# Nanobody mutations against a bacterial response regulator

The target was a bacterial response regulator with CheY-like receiver, AAA-type ATPase and DNA-binding domains, possibly represented here by just one domain.

Target sequence: MTNDGESSSRIKLLLVDDEEAYVRILAKRLTRRNFEVTTAFSGVAGIQAARKEDFDVAVLDLKMEDVDGIEVLKVFKRMAPDMEVIMLTGHGSEQAAREGIQFGAFDYLTKPCELEDLIMKINEASGKHRQSSE

Starting nanobody, numbered sequentially along the chain: EVQLVESGGGLVQAGGSLRLSCAASGFTLSGYIPTWYRQAPGKEREWVAAIFTRGATLYADSVKGRFTISRDNSKNTVYLQMNSLKPEDTAVYYCNVFTGGASPTEEEYWGQGTQVTVSS

The two are predicted to dock like this:
Amino acid sequence: MTNDGESSSRIKLLLVDDEEAYVRILAKRLTRRNFEVTTAFSGVAGIQAARKEDFDVAVLDLKMEDVDGIEVLKVFKRMAPDMEVIMLTGHGSEQAAREGIQFGAFDYLTKPCELEDLIMKINEASGKHRQSSE
Amino acid sequence: EVQLVESGGGLVQAGGSLRLSCAASGFTLSGYIPTWYRQAPGKEREWVAAIFTRGATLYADSVKGRFTISRDNSKNTVYLQMNSLKPEDTAVYYCNVFTGGASPTEEEYWGQGTQVTVSS
């Protein structure tokens, strides 16, 4: 369905991860899949981006140097409760993932993850986000 | 019982400085994210600054370079040093903390606020 100005807008993504090379590659791949991608290479930069602009979904790495990813998640759910958050976690981080779900993350994926799996989660989260916004 | 008590507000001329304090009791600030908000009459509450557990700081664009957030863990207190004050900074300033703990139940605590008035 393509109705001008109603529901045809691209999914707006915020990618937050301090592994800059990884994020740049991922952003390019997602942009080719028709996502509108904003990148942030630190926890603070991610929060700044979310304060300046609305996003449908954030993809948030939990292991960052400047701010704990769970801290960033808590801030996101405070300031933008309708933005859904997908966490990326390191191997063996089931407890951190469970904690993130309890603080309102939509879901998580273990790094490394396949692009198609990530896209599937983004689409699922975007569907929930748009229902909440209505 | 969790309490946040702001102090340090007052009347100051434009270009002046004030230092706000937020003293916490009932929990240890060092493990949480203290945040300053402000609200001018007739306006929505505006986020101002935060300091994260690892020491990173974040500021609203309108105050960046003029305000500095810091904490003193030995006094369980967070500060907001406000320099180069402008009439637009006139507001009630609030300290906020989110204390989710081990429970997913969302708890939010606010201080009563401290008035800052900047005259031209």
């Amino acid at each position: 369905m393509t109705n001008d100005g109603e529901s045809s807008s691209r999914i707006k993504l915020l990618l937050v991860d301090d592994e800059e090379a990884y994020v740049r590659i991922l952003a390019k791949r997602l942009t080719r899949r028709n996502f509108e991608v904003t990148t942030a290479f630190s926890g603070v930069a991610g929060i700044q981006a979310a304060r300046k602009e609305d996003f449908d979904v954030a993809v948030l790495d939990l292991k960052m140097e400047d701010v704990d990813g769970i801290e960033v998640l808590k801030v996101f759910k405070r300031m933008a409760p309708d933005m859904e958050v997908i966490m990326l976690t390191g191997h063996g981080s089931e407890q951190a993932a469970r904690e993130g779900i309890q603080f309102g993350a939509f879901d998580y994926l273990t790094k490394p993850c396949e692009l198609e799996d990530l896209i599937m989660k983004i689409n699922e989260a975007s569907g929930k986000h748009r229902q909440s916004s209505e | 019982e969790v309490q946040l008590v702001e102090s340090g507000g007052g009347l100051v001329q434009a270009g002046g400085s004030l230092r706000l304090s937020c003293a916490a009791s009932g929990f240890t600030l060092s493990g949480y994210i203290p945040t300053w908000y402000r609200q001018a009459p007739g306006k929505e509450r505006e986020w101002v600054a935060a300091i994260f557990t690892r020491g990173a700081t974040l500021y609203a664009d309108s105050v960046k370079g003029r305000f500095t957030i810091s904490r003193d863990n030995s006094k369980n207190t967070v500060y907001l040093q406000m320099n180069s004050l402008k009439p637009e900074d006139t507001a009630v300033y609030y300290c906020n903390v989110f204390t989710g703990g081990a429970s997913p139940t969302e708890e939010e605590y606010w201080g009563q606020g401290t008035q800052v008035t900047v005259s031209s």

Every structure and outcome here was computed rather than measured, with effects on binding inferred from how the predicted interfaces scored.

## R54N

The first round tried R54N in the nanobody's CDR2, and it scored below the starting design. A long, positively charged side chain had become short and neutral. Neither version settled into a reliable pose, so no contact could explain the drop. We kept the arginine.

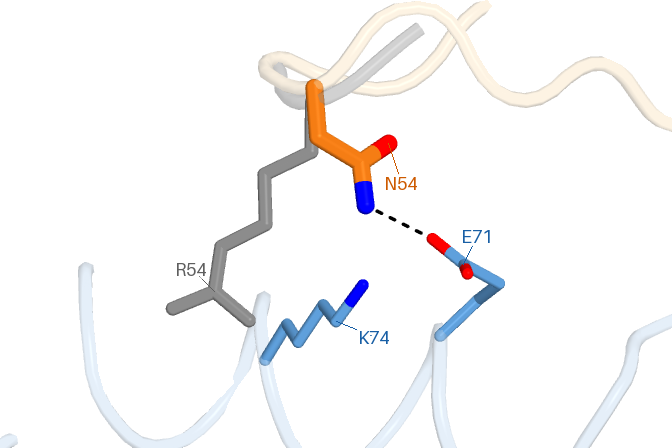
R54N near target E71 and K74, with the old binder laid onto the new pose, the old side chain in gray, the new one in orange and target residues in blue. Only one of the repeated predictions is pictured each time, with dashes for its possible hydrogen bonds; the text goes by what most predictions agree on, which may be fewer bonds.

## I33M

I33M, in CDR1, scored about level with the start. The flexible methionine rested against target V75, a reasonable hydrophobic partner, while the isoleucine had no trustworthy pose for comparison. With no clear gain, the starting design stayed.

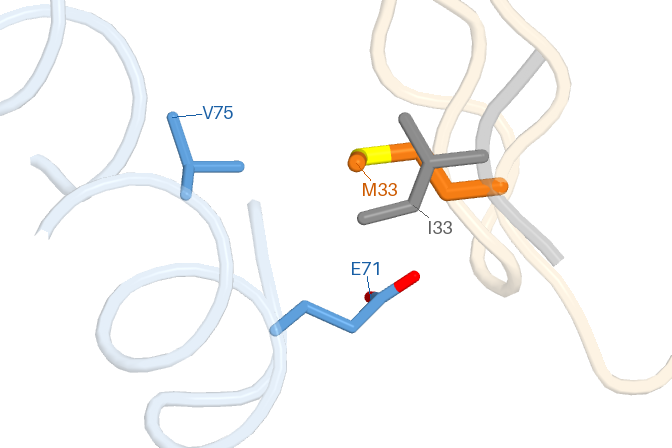
I33M beside target E71 and V75.

## G101A

Next came G101A in CDR3, which scored far above the start. Where the placement had been uncertain, A101 now packed against target D68 and E71, and its backbone hydrogen-bonded to E71.

Why might one methyl group matter so much? Alanine adds a little packing surface and restricts a backbone that glycine leaves very free, so it may have favored a loop shape that fitted the target. This became the best design so far.

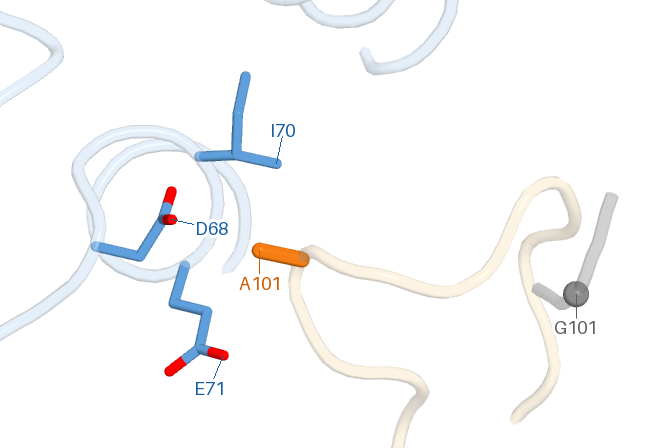
G101A with target D68, I70 and E71, the old binder laid onto the new pose.

## A56Y

With A56Y, in CDR2, the design fell far below the best so far. The small alanine had sat against D66 in a target loop, and with tyrosine the complex could no longer be placed reliably. Most likely there was no room for the ring, and A56 stayed.

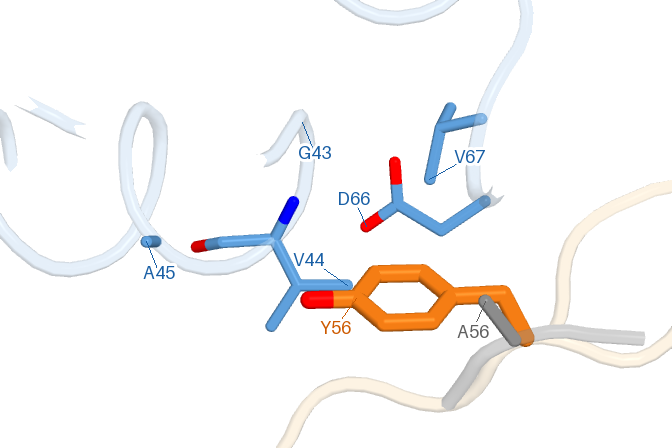
A56Y, laid onto the earlier design's pose, with target G43, V44, A45, D66 and V67.

## F98A

F98A, in CDR3, also scored far below the best design so far. The phenylalanine had lain against target K74 and R78, whose long side chains offer a ring plenty of surface despite their charged tips. Alanine only grazed R78. Hydrogen bonds from binder T99 to target K74 and from the binder's A101 backbone to target E71 vanished too, suggesting that the ring helped position the loop. We kept F98.

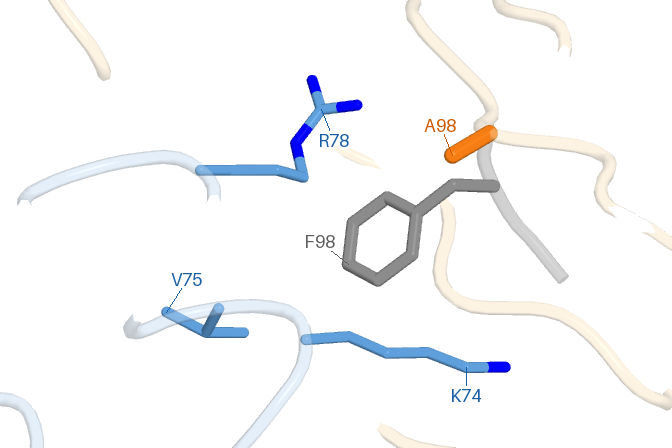
F98A facing target K74, V75 and R78.

## T105V

Further along CDR3, T105V scored above the best design so far. The threonine had only brushed target K74 and F103, and valine, similar in shape but lacking the hydroxyl, made no lasting contact.

The new interactions appeared elsewhere: the backbone of binder Y59 hydrogen-bonded to target Q48, and binder D61 formed a salt bridge with target K52. Any benefit was presumably indirect, perhaps through loop shape. We carried T105V forward alongside G101A.

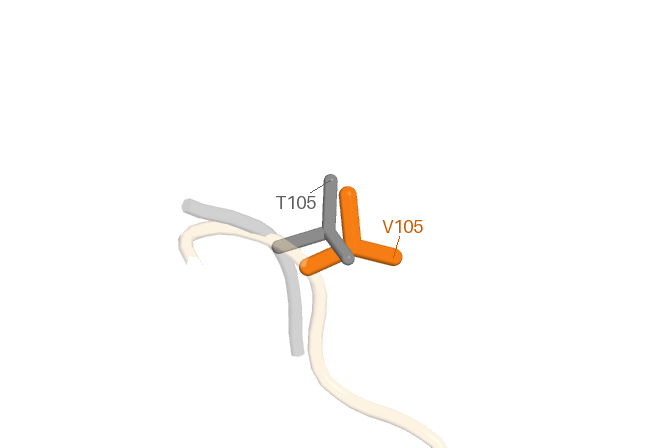
T105V, with no target residue near enough to be drawn.

## I33P

Back in CDR1, I33P landed far below the best design so far. In this pose the isoleucine packed against target E71, which proline scarcely reached. Binder F52 shifted from target V75 to E71, and the backbone hydrogen bonds from binder Y59 to target Q48 and binder T99 to target K74 were lost.

Methionine had been tolerated here, albeit in an earlier design, so the trouble may have been proline's short reach or rigid backbone. I33 remained.

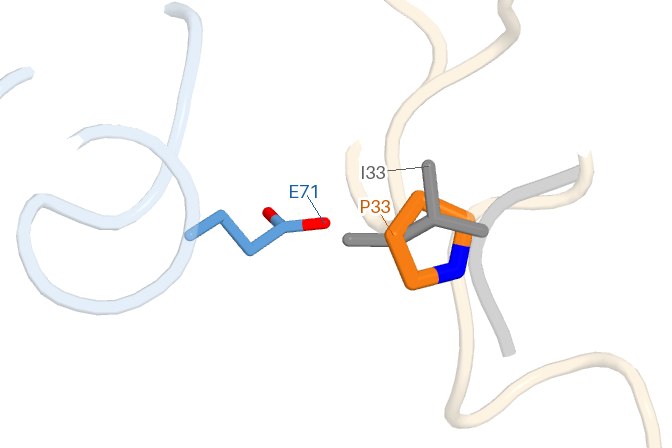
I33P next to target E71.

## F98E

The variant carrying F98E in CDR3 scored far below the best design so far. Glutamate did form a salt bridge with target R78, and binder Y37 gained a hydrogen bond to that same arginine. But the ring's packing against target K74 and R78 was gone, as were the links from binder Y59 and D61 to target Q48 and K52.

Taken with the alanine result, this suggested that the site valued a broad nonpolar surface more than a complementary charge. We retained the phenylalanine.

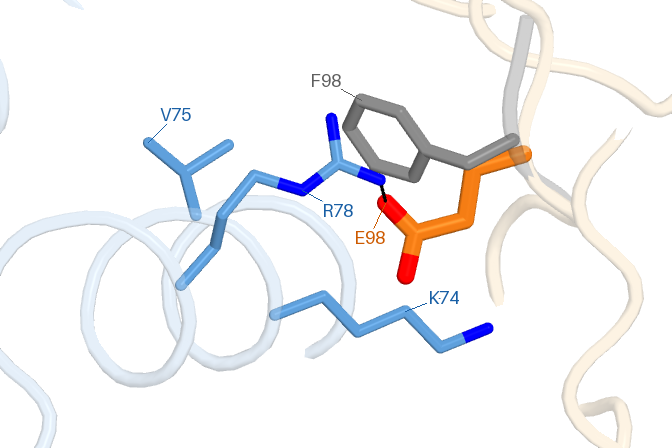
F98E facing target K74, V75 and R78.

## L58F

L58F, in CDR2, left the design far below the best so far. Leucine had nestled against V44, I47 and Q48 on a target helix, whereas the phenylalanine variant had no dependable pose. Both residues are hydrophobic, so the larger, stiffer ring was probably the wrong shape for the space. We kept the leucine.

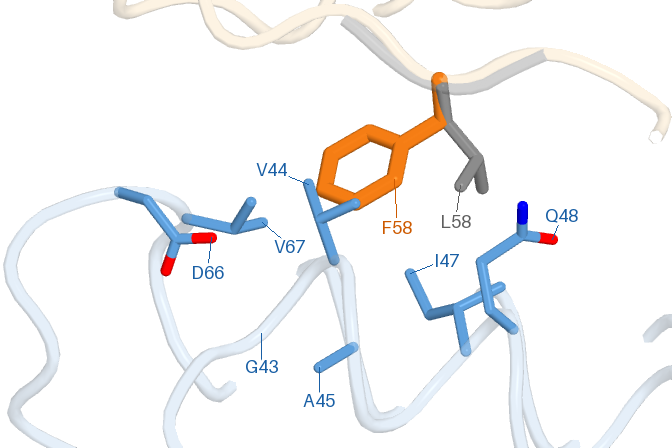
L58F, laid onto the earlier design's pose, with target residues including V44, I47 and Q48.

## L58G

At the same position, L58G likewise scored far below the best design so far. Of leucine's three-dimensional fit against the helix, only a faint touch on target V44 remained. Binder W47 picked up packing on target I47, and binder F98 on target V75, but these evidently did not compensate. With both a larger and a smaller residue faring badly, leucine looked well matched, and it stayed.

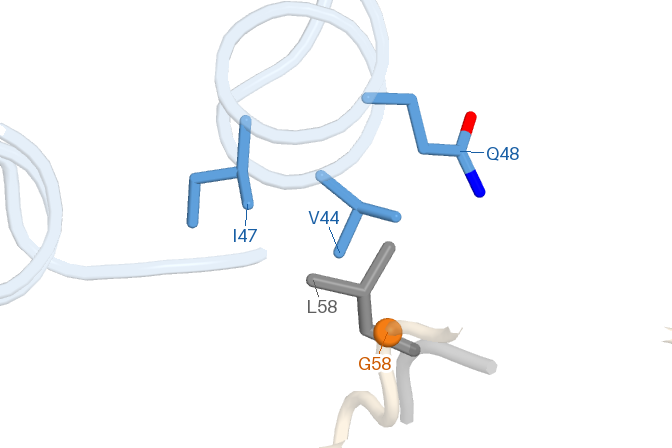
L58G opposite target V44, I47 and Q48.

## T53S

T53S, in CDR2, scored roughly even with the best design so far. Threonine had hydrogen-bonded to target E71 through both backbone and side chain, while also packing against it. Serine preserved the hydrogen bonding without the packing, which suggested that the hydroxyl mattered more than the methyl.

The links from binder Y59 and D61 to target Q48 and K52 also disappeared at no evident cost, so they were probably dispensable. We stayed with threonine.

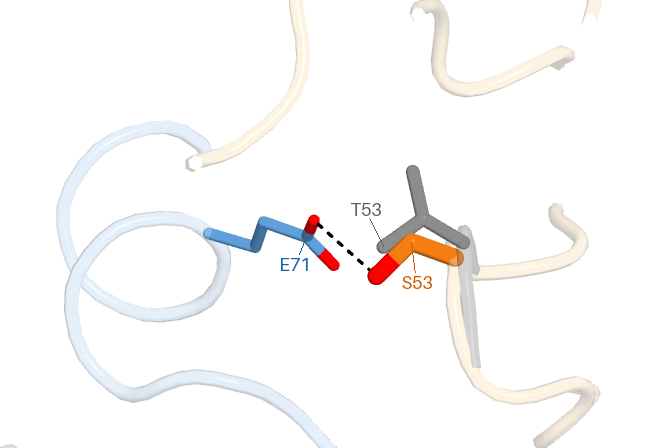
T53S beside target E71.

## P34A

Then P34A, in CDR1, scored above the best design so far. Neither proline nor alanine kept up any contact with the target, and the backbone hydrogen bond from binder Y59 to target Q48 was actually lost. The contacts did not explain this gain, although removing proline's constraint might have let neighboring residues settle better. P34A joined G101A and T105V.

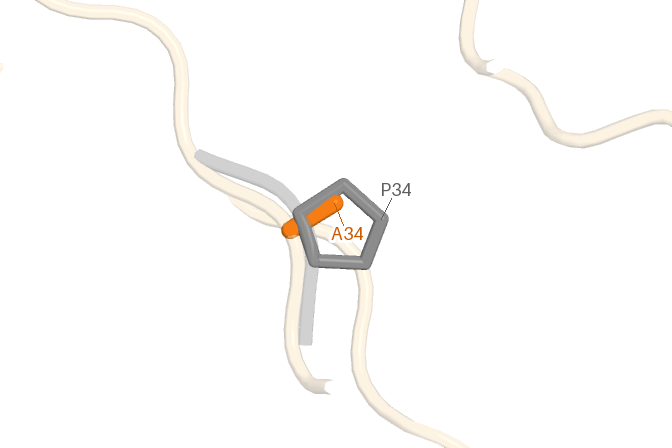
P34A, with no target residue within drawing range.

## F52I

For F52I, in CDR2, the score dropped far below that of the best design so far. The ring had spanned a hydrophobic patch formed by target I47, V67 and V75. Isoleucine held on to V67 but otherwise touched E71.

Nearby, binder R54 lost its packing and salt bridge with target D68, along with its hydrogen bond to the target's M64 backbone. New packing of binder F98 on target K74 and a salt bridge from binder E106 to target R78 did not make up the difference. The ring seemed to both cover the patch and position CDR2, and we kept it.

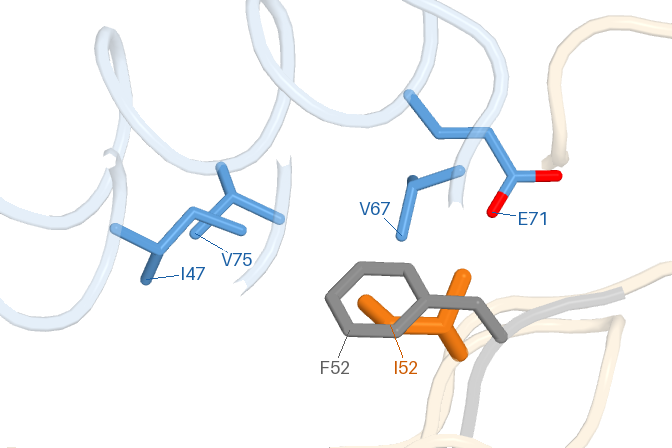
F52I among target I47, V67, E71 and V75.

## T53E

T53E, also in CDR2, came in below the best design so far. Glutamate still packed against target E71, and binder F52 now did too, but threonine's hydrogen bonds gave way to a close approach between negative charges. Lost bonding and repulsion were the likely costs, consistent with serine having been tolerated. T53 stayed.

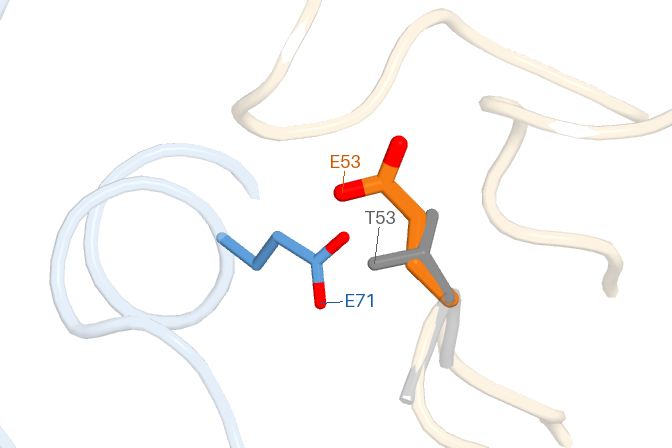
T53E beside target E71.

## G100S

In CDR3, G100S scored far below the best design so far. Serine preserved glycine's backbone hydrogen bond to target K74 and added packing on E71. The binder's A101 backbone also bonded to K74, and binder A102 reached target F103.

However, binder A101 lost its packing on target D68 and I70, and binder F52 moved from target V75 to E71. Even a small side chain apparently displaced its neighbors, so we kept the glycine.

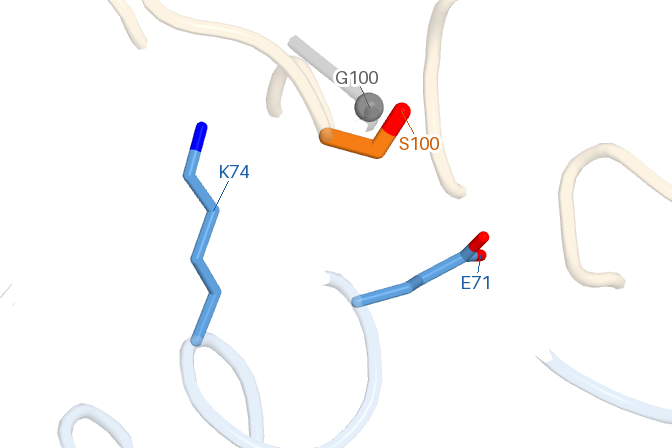
G100S with target E71 and K74.

## The resulting design

The best design overall carried P34A/G101A/T105V. It scored far above the start, and its interface was predicted with confidence.

Final sequence: EVQLVESGGGLVQAGGSLRLSCAASGFTLSGYIATWYRQAPGKEREWVAAIFTRGATLYADSVKGRFTISRDNSKNTVYLQMNSLKPEDTAVYYCNVFTGAASPVEEEYWGQGTQVTVSS

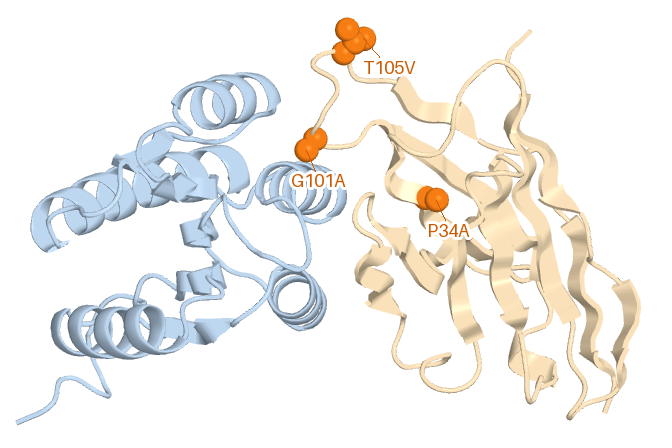
The whole final complex, with the target in pale blue, the binder in pale orange and side chains differing from the start as orange spheres.

## What this target wants from a binder

The predictions favored an interface carried mainly by CDR2 and CDR3, with well-fitted hydrophobic side chains: an aromatic at binder position 52 over target I47, V67 and V75, leucine at 58 against target I47 and Q48, and an aromatic at 98 along target R78. Binder I33 on target E71, W47 on target R51 and E106 on target F103 extended the packing.

For polar contacts, they favored a small hydroxyl-bearing residue at binder position 53 facing target E71, and arginine at 54, which reached target D68 and the M64 backbone. The backbone of binder residues 99 to 101 bonded to target K74 and E71, doing best with glycine at 100 and alanine at 101. Binder E108 paired with target R78, though it was never varied. Away from direct contact, alanine at binder position 34 and valine at 105 were preferred.

In the binder, the predictions argued against bulk at 56, a much larger or smaller residue at 58, proline at 33, negative charge at 53, even a serine side chain at 100, and giving up the ring at 52 or 98, even in exchange for a salt bridge at 98.